# A minibinder against an FKBP-type isomerase from Ferruginibacter

## The starting design

The starting design was a helical minibinder of 90 residues, directed at an FKBP-type peptidyl-prolyl cis-trans isomerase from Ferruginibacter. All structures and binding outcomes described here were computed, not measured.

Target sequence (possibly a single domain): MKVTSRTVVSIEYELTDEQGLVLDSNKGFATLDFVQGAGTILPAIEQALEGCAINENKKITLTPQLAFGLYDETQVYQLPIQDYLHTGFVNVDDAIQLPDGREATIVAADEHFLTADANHPLAGQTLYYNVTIKDIRAATPEEIFTGQPFPAVQCCSGKPGCC

Starting binder: QNNYILNWLFRLFEIFRRNAGISSEEYRMITYAVYILIPMMQNGGGASRSEIRRFIRYFRRLVRRLGRHRTLRRLMMYYLRRMLRAIIRQ

Predicted complex (target, then binder):
């Protein structure tokens, strides 16, 4: 069976930057499962996995445009520090939520203001995605409609957190 | 849902193992997360503010072990913020 629209694909992956720093990985843990064609993972990754077989490995280069976007200098804001003191997230590098709901990173602070950068922390970076197909199965109609894979049907009946 | 937090913690563990090595602080974070974050998922915010602040302090200490990797530090804090919002919003 091959990766096509309307399949559930299970992957093992590692995401690194140009310096080789590991930014994310599920190696040694549960696979990442997704419905191919549902748009729940980066389009460049979905496109690269199309037609792949089980156990196939792909090394994908993600330019900023294919990953988390080009860096946008206009997405930096000044915020009153006292609106954030209660959160415990008031230091440089901390993540906060802007009044409009967007996530932002504190890039500078003084006694009156936080300077918040609403770019994704990986904006402007070229990333490397190393992925192995661990399993492929047909998606159910419900999985196709929701775009989300359902848990394995092997849940033990009557136990908390199963089925 | 409990698997979501455990999967998140194990991905963080792998990030630290690959970039900084494993110390007693990473094991303490896992223990802390089990006793603080999982009850929050089950109760929709059952942990006290002091427990949450203690977890944030431990997490920030761990992130500092990533040292010169500013982007990675910011990414880890970004993931923490999103995870806490998801737990509290339930």
């Amino acid at each position: 069976m091959k990766v096509t629209s309307r399949t559930v694909v299970s992957i093992e992956y590692e995401l690194t930057d140009e310096q080789g720093l590991v930014l994310d990985s599920n190696k040694g843990f549960a696979t990442l499962d997704f419905v191919q064609g549902a748009g729940t993972i980066l389009p460049a990754i979905e496109q690269a996995l199309e037609g792949c077989a089980i156990n196939e490995n792909k090394k994908i280069t993600l330019t900023p445009q294919l990953a988390f976007g080009l860096y946008d200098e206009t997405q930096v804001y000044q915020l009153p520090i006292q609106d954030y003191l209660h959160t415990g997230f008031v230091n440089v590098d901390d993540a906060i939520q802007l009044p409009d709901g967007r996530e932002a990173t504190i890039v500078a602070a003084d006694e009156h203001f936080l300077t918040a950068d609403a770019n994704h922390p990986l904006a402007g970076q070229t990333l490397y995605y190393n992925v192995t197909i661990k399993d492929i199965r047909a998606a159910t109609p419900e999985e196709i409609f929701t775009g989300q894979p359902f848990p394995a049907v092997q849940c033990c009946s009557g136990k908390p957190g199963c089925c | 849902q409990n698997n979501y937090i455990l999967n998140w913690l194990f991905r963080l563990f792998e990030i630290f193992r690959r970039n900084a090595g494993i110390s007693s602080e990473e094991y303490r974070m896992i223990t802390y997360a089990v006793y603080i974050l999982i009850p929050m998922m089950q109760n929709g915010g059952g942990a006290s503010r002091s427990e949450i602040r203690r977890f944030i302090r431990y997490f920030r200490r761990l992130v500092r072990r990533l040292g010169r990797h500013r982007t990675l530090r910011r990414l880890m804090m970004y993931y923490l913020r999103r995870m806490l919002r998801a737990i509290i919003r339930q």

Binder helix 1 lay along the target's Leu21 to Asp24 stretch and reached Phe29, while helix 3 met the loop bearing Gly88 and Phe89. Helix 4 set its arginines against the target's Asp93 and Glu103, and its Leu75 among the target's Leu23, Pro121 and Leu122. Each design was built on, and compared with, the best so far, called the template.

## Helix 1 and the surface around target Asp93

Design 1 changed binder Asn7 to Phe and Ile15 to Met, both in helix 1. Asn7 had grazed target Ala30, and Ile15 had rested on target Leu23 and Asp24. Binding-wise, the variant was predicted to be severely impaired. Phe7 reached target Leu32, and Met15 added target Val22 to its predecessor's contacts. However, binder Phe10 left target Phe29 and binder Arg18 lost its salt bridge to target Glu14, suggesting that the new side chains disturbed the seating of the helix.

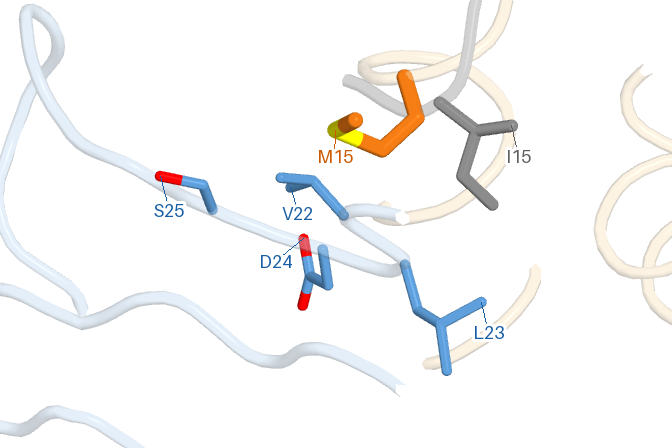
Ile15 to Met near target Val22, Leu23 and Asp24, with the old binder laid onto the new pose (old side chain gray, new orange, target residues blue). These views use one predicted model apiece and draw its polar contacts as dashes; the text follows the consensus of the predictions, so the two can differ.

Design 2 changed binder Asn19 to Leu and Arg74 to Trp. Asn19, in helix 1, had touched target Leu21 and Val22, hydrogen bonding to the latter's backbone. Arg74, in helix 4, had lain across target Thr105 and Val107 and formed a salt bridge with Asp93. According to the prediction, the changes made the binder much worse at holding the target. Leu19 kept only Leu21, while Trp74 covered the old surface plus target Pro121 and hydrogen bonded to Asp93. The added nonpolar contact probably could not replace the lost charge pair and backbone bond.

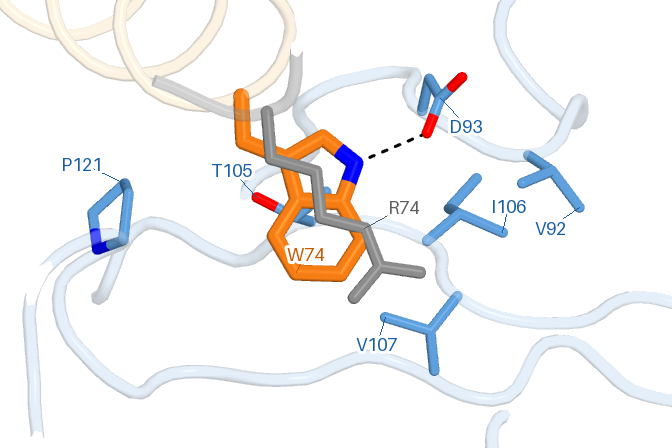
Arg74 to Trp beside target Asp93, Thr105, Val107 and Pro121.

Design 3 changed binder Phe10, the helix 1 partner of target Phe29, to Trp, and Arg74, the partner of target Asp93, to Lys. The variant was predicted to bind far less avidly than the template. Trp10 found no steady contact, and Lys74 touched target Thr105 and Pro121 without bridging to Asp93. Positive charge alone seemed insufficient, perhaps because lysine lacks arginine's reach and broad hydrogen-bonding tip.

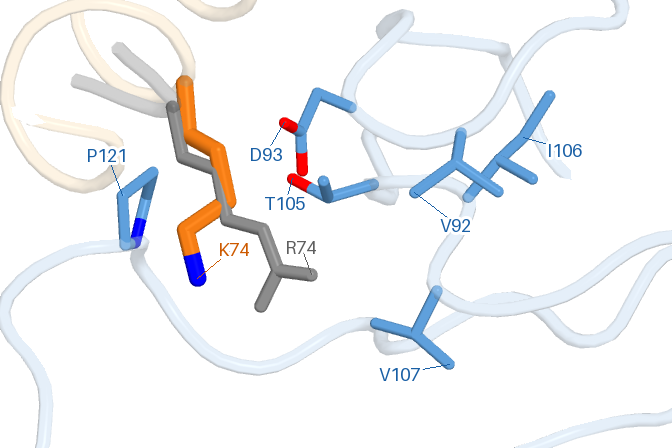
Arg74 to Lys among target Asp93, Thr105 and Pro121.

Design 4 changed binder His69, a loop residue against target Leu21, to Trp, and Arg74, bridged to target Asp93, to Asn. The computed binding outcome, relative to the template, was a large loss. Trp69 stayed on Leu21, but the short, neutral Asn74 only brushed target Asp93 and Pro121, and the binder shifted. Every replacement of Arg74 had lost the salt bridge, a plausible shared cause, although each came with another change.

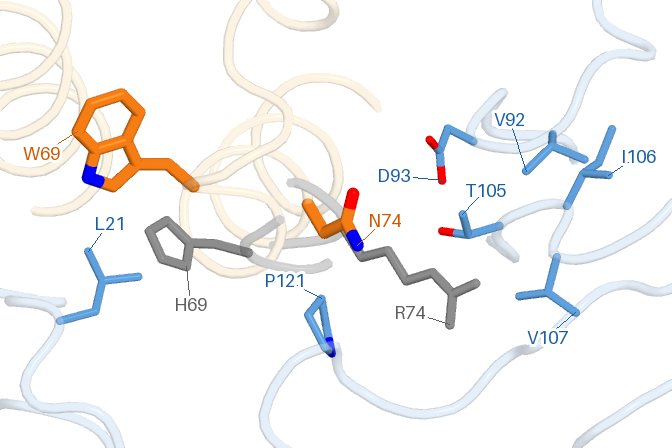
Arg74 to Asn and His69 to Trp, with target Leu21, Asp93 and Pro121.

## Helix 3 and the region around target Leu122

Design 5 changed binder Arg60 to Tyr and Leu75 to Ile. Arg60, in helix 3, had bonded to the target's Gly88 backbone and paired with Asp94, while Leu75 had nestled among target Leu23, Pro121 and Leu122. This binder was expected to bind less avidly than the template. Tyr60 traded its polar links for contact with target Phe89, Ile75 retained only Leu122, and the pose moved. Isoleucine branches close to the backbone and may have fitted this hollow less well.

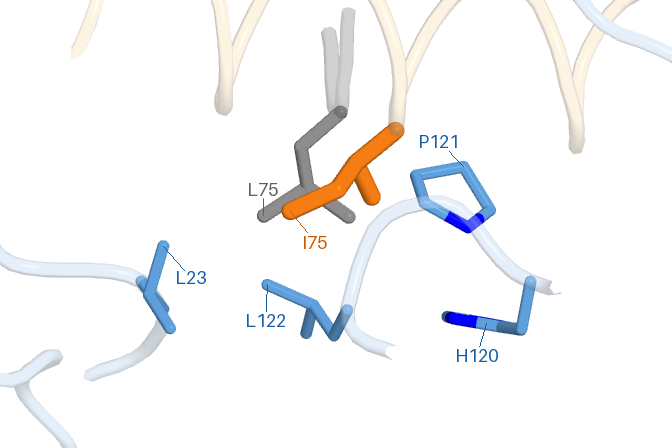
Leu75 to Ile near target Leu23, Pro121 and Leu122.

Design 6 changed binder Leu75, from that same hollow, to Tyr, and Arg82, which lay against target Glu103 from helix 4, to Val. Binding-wise, the variant was modelled as impaired. Tyr75 met target His120 and Leu122 but, like isoleucine, lost Leu23 and Pro121, and Val82 hardly reached Glu103. Leucine's shape may therefore have mattered more than bulk.

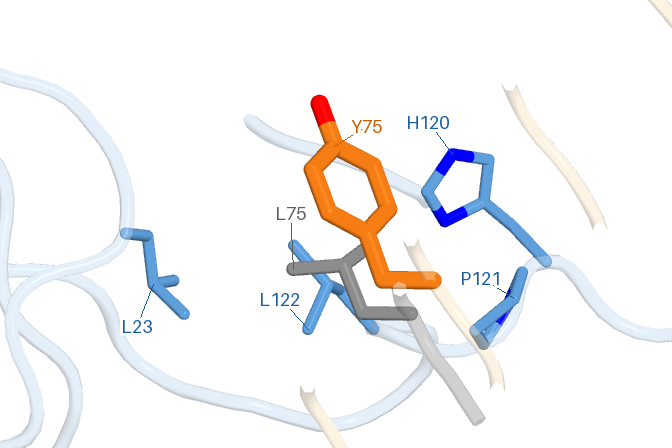
Leu75 to Tyr near target Leu23, His120, Pro121 and Leu122.

Design 7 changed binder Leu12 to Met in helix 1 and Arg64 to Lys in helix 3. Neither old residue had touched the target consistently. According to the prediction, the changes made the binder better at holding the target. The new side chains made no steady contact either, but binder Asn7 now met target Phe29, and binder Tyr79 hydrogen bonded to the target's Leu23 backbone. Any effect was presumably indirect, and the contacts did not show which change was responsible. Both were carried forward in the new template.

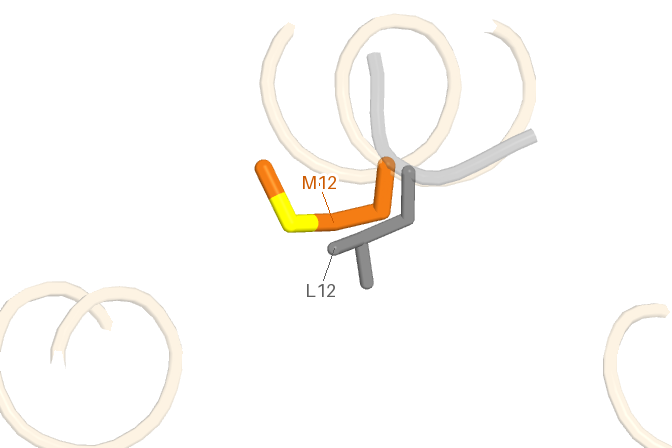
Leu12 to Met, with no target residue close enough to be drawn.

Design 8 changed binder Gly21, a loop residue without steady contacts, to Leu, and Thr71, which skimmed target Pro121, Leu122 and Gln125 from helix 4, to Lys. The variant was predicted to bind much less avidly than the template. Lys71 gained a salt bridge to target Asp17 and a hydrogen bond to Gln125, while the binder's new Leu21 stayed unengaged. These contacts did not explain the result. The loop may have needed glycine's flexibility, and binder Tyr79 also lost its backbone bond.

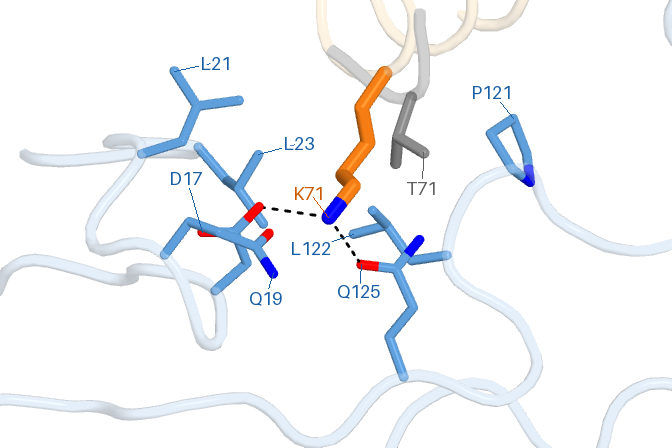
Thr71 to Lys near target Asp17, Leu122 and Gln125.

## Helix 4 and the stretch from target Leu21 to Phe29

Design 9 changed binder His69 to Leu and Arg81 to Leu. His69 had touched target Leu21, and Arg81, in helix 4, had lain on target Ala95 and Ile96. Against the template, the computed binding outcome was a heavy loss. Both leucines kept those contacts, and Leu81 also met target Glu103, but binder Asn19 let go of target Val22. That loss, or the removal of positive charge beside an acidic residue, may have contributed.

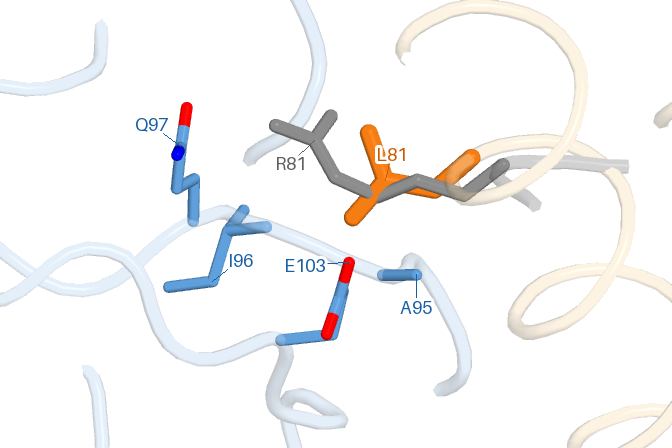
Arg81 to Leu beside target Ala95, Ile96 and Glu103.

Design 10 changed binder Phe10, on target Phe29, to Val, and His69, on target Leu21, to Asn. This binder was expected to bind far less avidly than the template. Both new residues kept their partners, although binder Ile15 left target Leu23 and binder Arg18 left target Val22. Valine may have anchored helix 1 less well than phenylalanine. Every replacement of His69 had preserved the Leu21 contact, so that contact could not explain their poor showing.

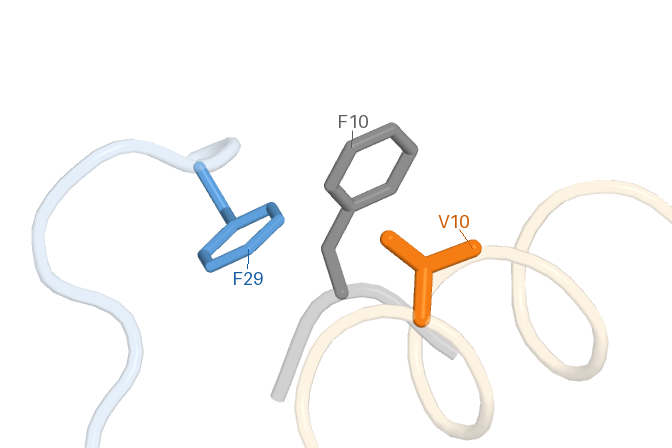
Phe10 to Val beside target Phe29.

Design 11 changed binder Arg73 to Lys and Leu75 to Phe in helix 4. Arg73 had paired with target Asp93, and Leu75 had touched target Leu23, Pro121 and Leu122. Binding-wise, the prediction was for a badly impaired variant. Lys73 preserved the salt bridge, whereas Phe75, like tyrosine, met target His120 and Leu122 and gave up Leu23 and Pro121. A poor fit at position 75 seemed the likelier cause.

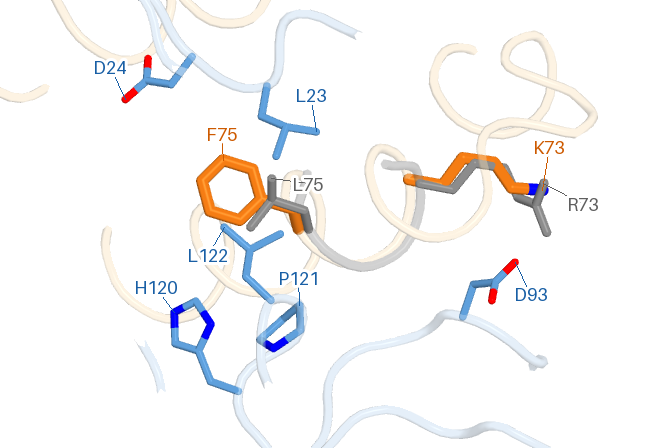
Leu75 to Phe and Arg73 to Lys, with target Leu23, Asp93, His120, Pro121 and Leu122.

Design 12 changed binder Phe10, on target Phe29, to Leu, and Tyr79 to Lys. From helix 4, Tyr79 had bonded to the target's Leu23 backbone and leaned on Asp24. According to the prediction, the changes made the binder worse at holding the target. Leu10 still touched Phe29, and Lys79 formed a salt bridge with Asp24 but lost the backbone bond. The new charge pair apparently did not make up for that bond and the removed aromatic rings.

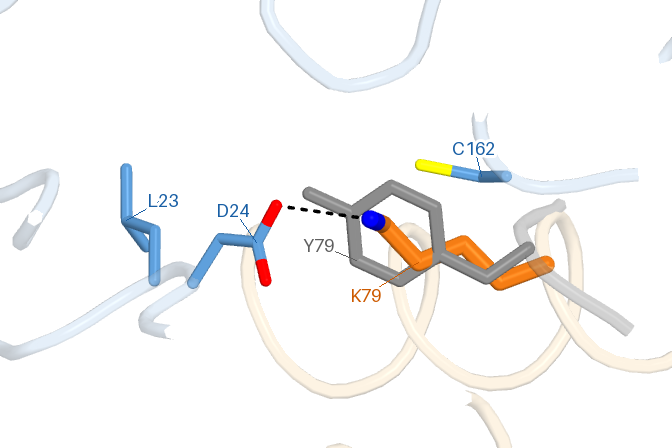
Tyr79 to Lys near target Leu23 and Asp24.

Design 13 changed binder Glu14 to Val in helix 1 and Ser50 to Glu in helix 3. Glu14 had lightly touched target Ser25 and Lys27, and Ser50 had made no steady contact. The variant was predicted to bind more avidly than the template. Val14 settled against target Ser25 and Phe29, and binder Phe13 joined it on Phe29, while Glu50 remained unengaged. A nonpolar cluster around Phe29 may have outweighed the new proximity of like charges between binder Arg18 and target Lys27, although Val14 was not tested alone. Both changes entered the template.

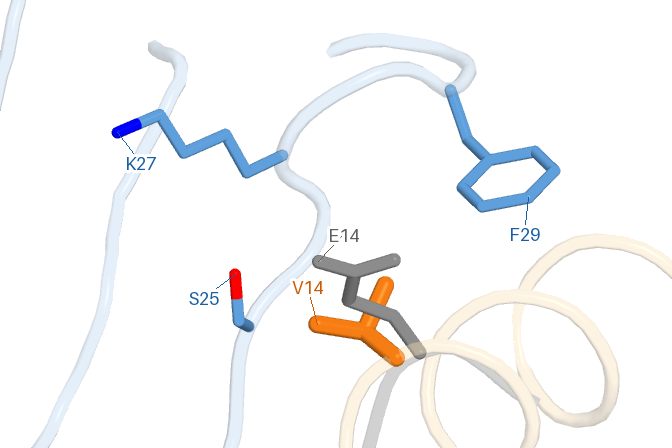
Glu14 to Val near target Ser25, Lys27 and Phe29.

Design 14 changed binder Tyr79 to Phe and Leu80 to Arg in helix 4. Tyr79 had engaged the target's Leu23 backbone and Asp24, and Leu80 had rested on target Phe89. The computed binding outcome, compared with the template, was a large loss. Phe79, lacking the hydroxyl, held no steady contact, and Arg80 scarcely reached Phe89. Losing both a hydrogen bond and a hydrophobic contact probably accounted for the result.

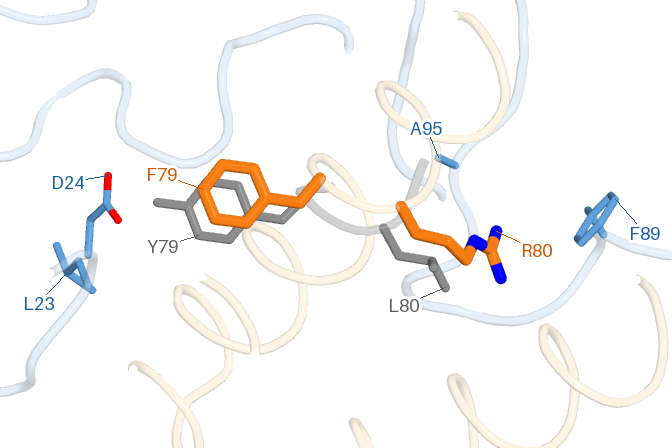
Tyr79 to Phe and Leu80 to Arg, with target Leu23, Asp24 and Phe89.

Design 15 changed binder Ile15, on target Leu23 and Asp24, to Gly, and Arg73, paired with target Asp93, to Lys. This binder was expected to bind much less avidly than the template. Lys73 again kept the salt bridge, but Gly15 made no steady contact, the pose shifted, and binder Phe13 left target Phe29. Glycine offers no side chain and tends to destabilize helices, so it may have unseated helix 1, as methionine may have done differently.

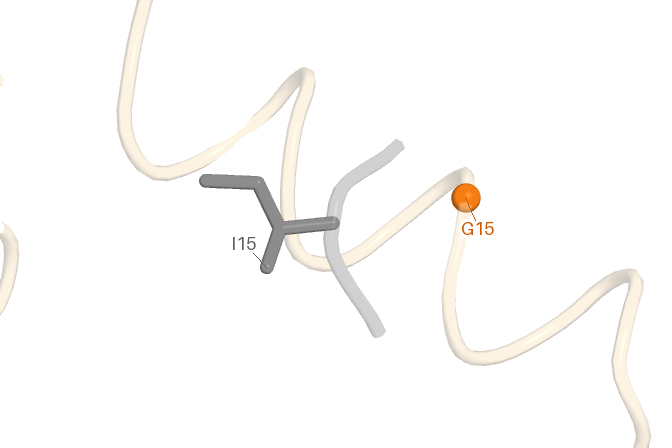
Ile15 to Gly, with the old binder laid onto the new pose and no target residue close enough to be drawn.

## What the target wants from a binder

Design 13 was the best overall, carrying Leu12 to Met, Glu14 to Val, Ser50 to Glu and Arg64 to Lys. It was predicted to bind far better than the starting design, with a confidently modelled interface.

Final binder: QNNYILNWLFRMFVIFRRNAGISSEEYRMITYAVYILIPMMQNGGGASREEIRRFIRYFRRLVKRLGRHRTLRRLMMYYLRRMLRAIIRQ

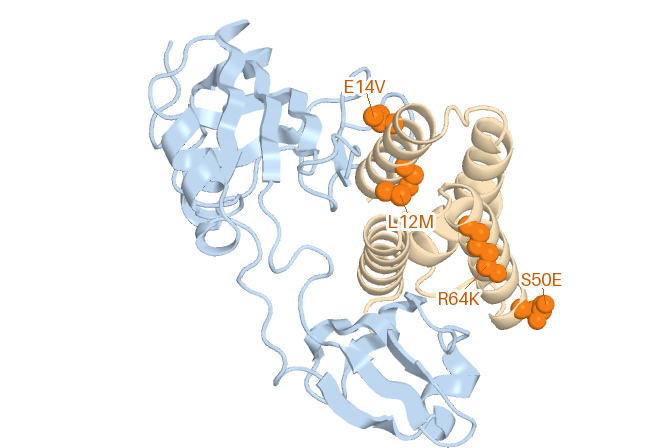
The final complex, with the target pale blue, the binder pale orange and side chains that differ from the start as orange spheres.

Because changes came in pairs, preferences at single positions remained inferences. On binder helix 1, the predictions favored nonpolar Phe10, Phe13 and Val14 around target Phe29, Ile15 on target Leu23, and Asn19 bonded to the target's Val22 backbone. On helix 4, they favored Leu75 among target Leu23, Pro121 and Leu122, the Tyr79 hydroxyl at the target's Leu23 backbone, and hydrophobic Leu80 on target Phe89. They also favored arginines facing the target's acids: binder Arg60 at Asp94, Arg74 at Asp93, and Arg81, Arg82 and Arg85 around Glu103.

The predictions argued against replacing binder Arg74, even with lysine, against aromatic or beta-branched residues at binder position 75, and against disturbing the binder's loop residues Gly21 and His69. New contacts generally did not pay when established ones were lost.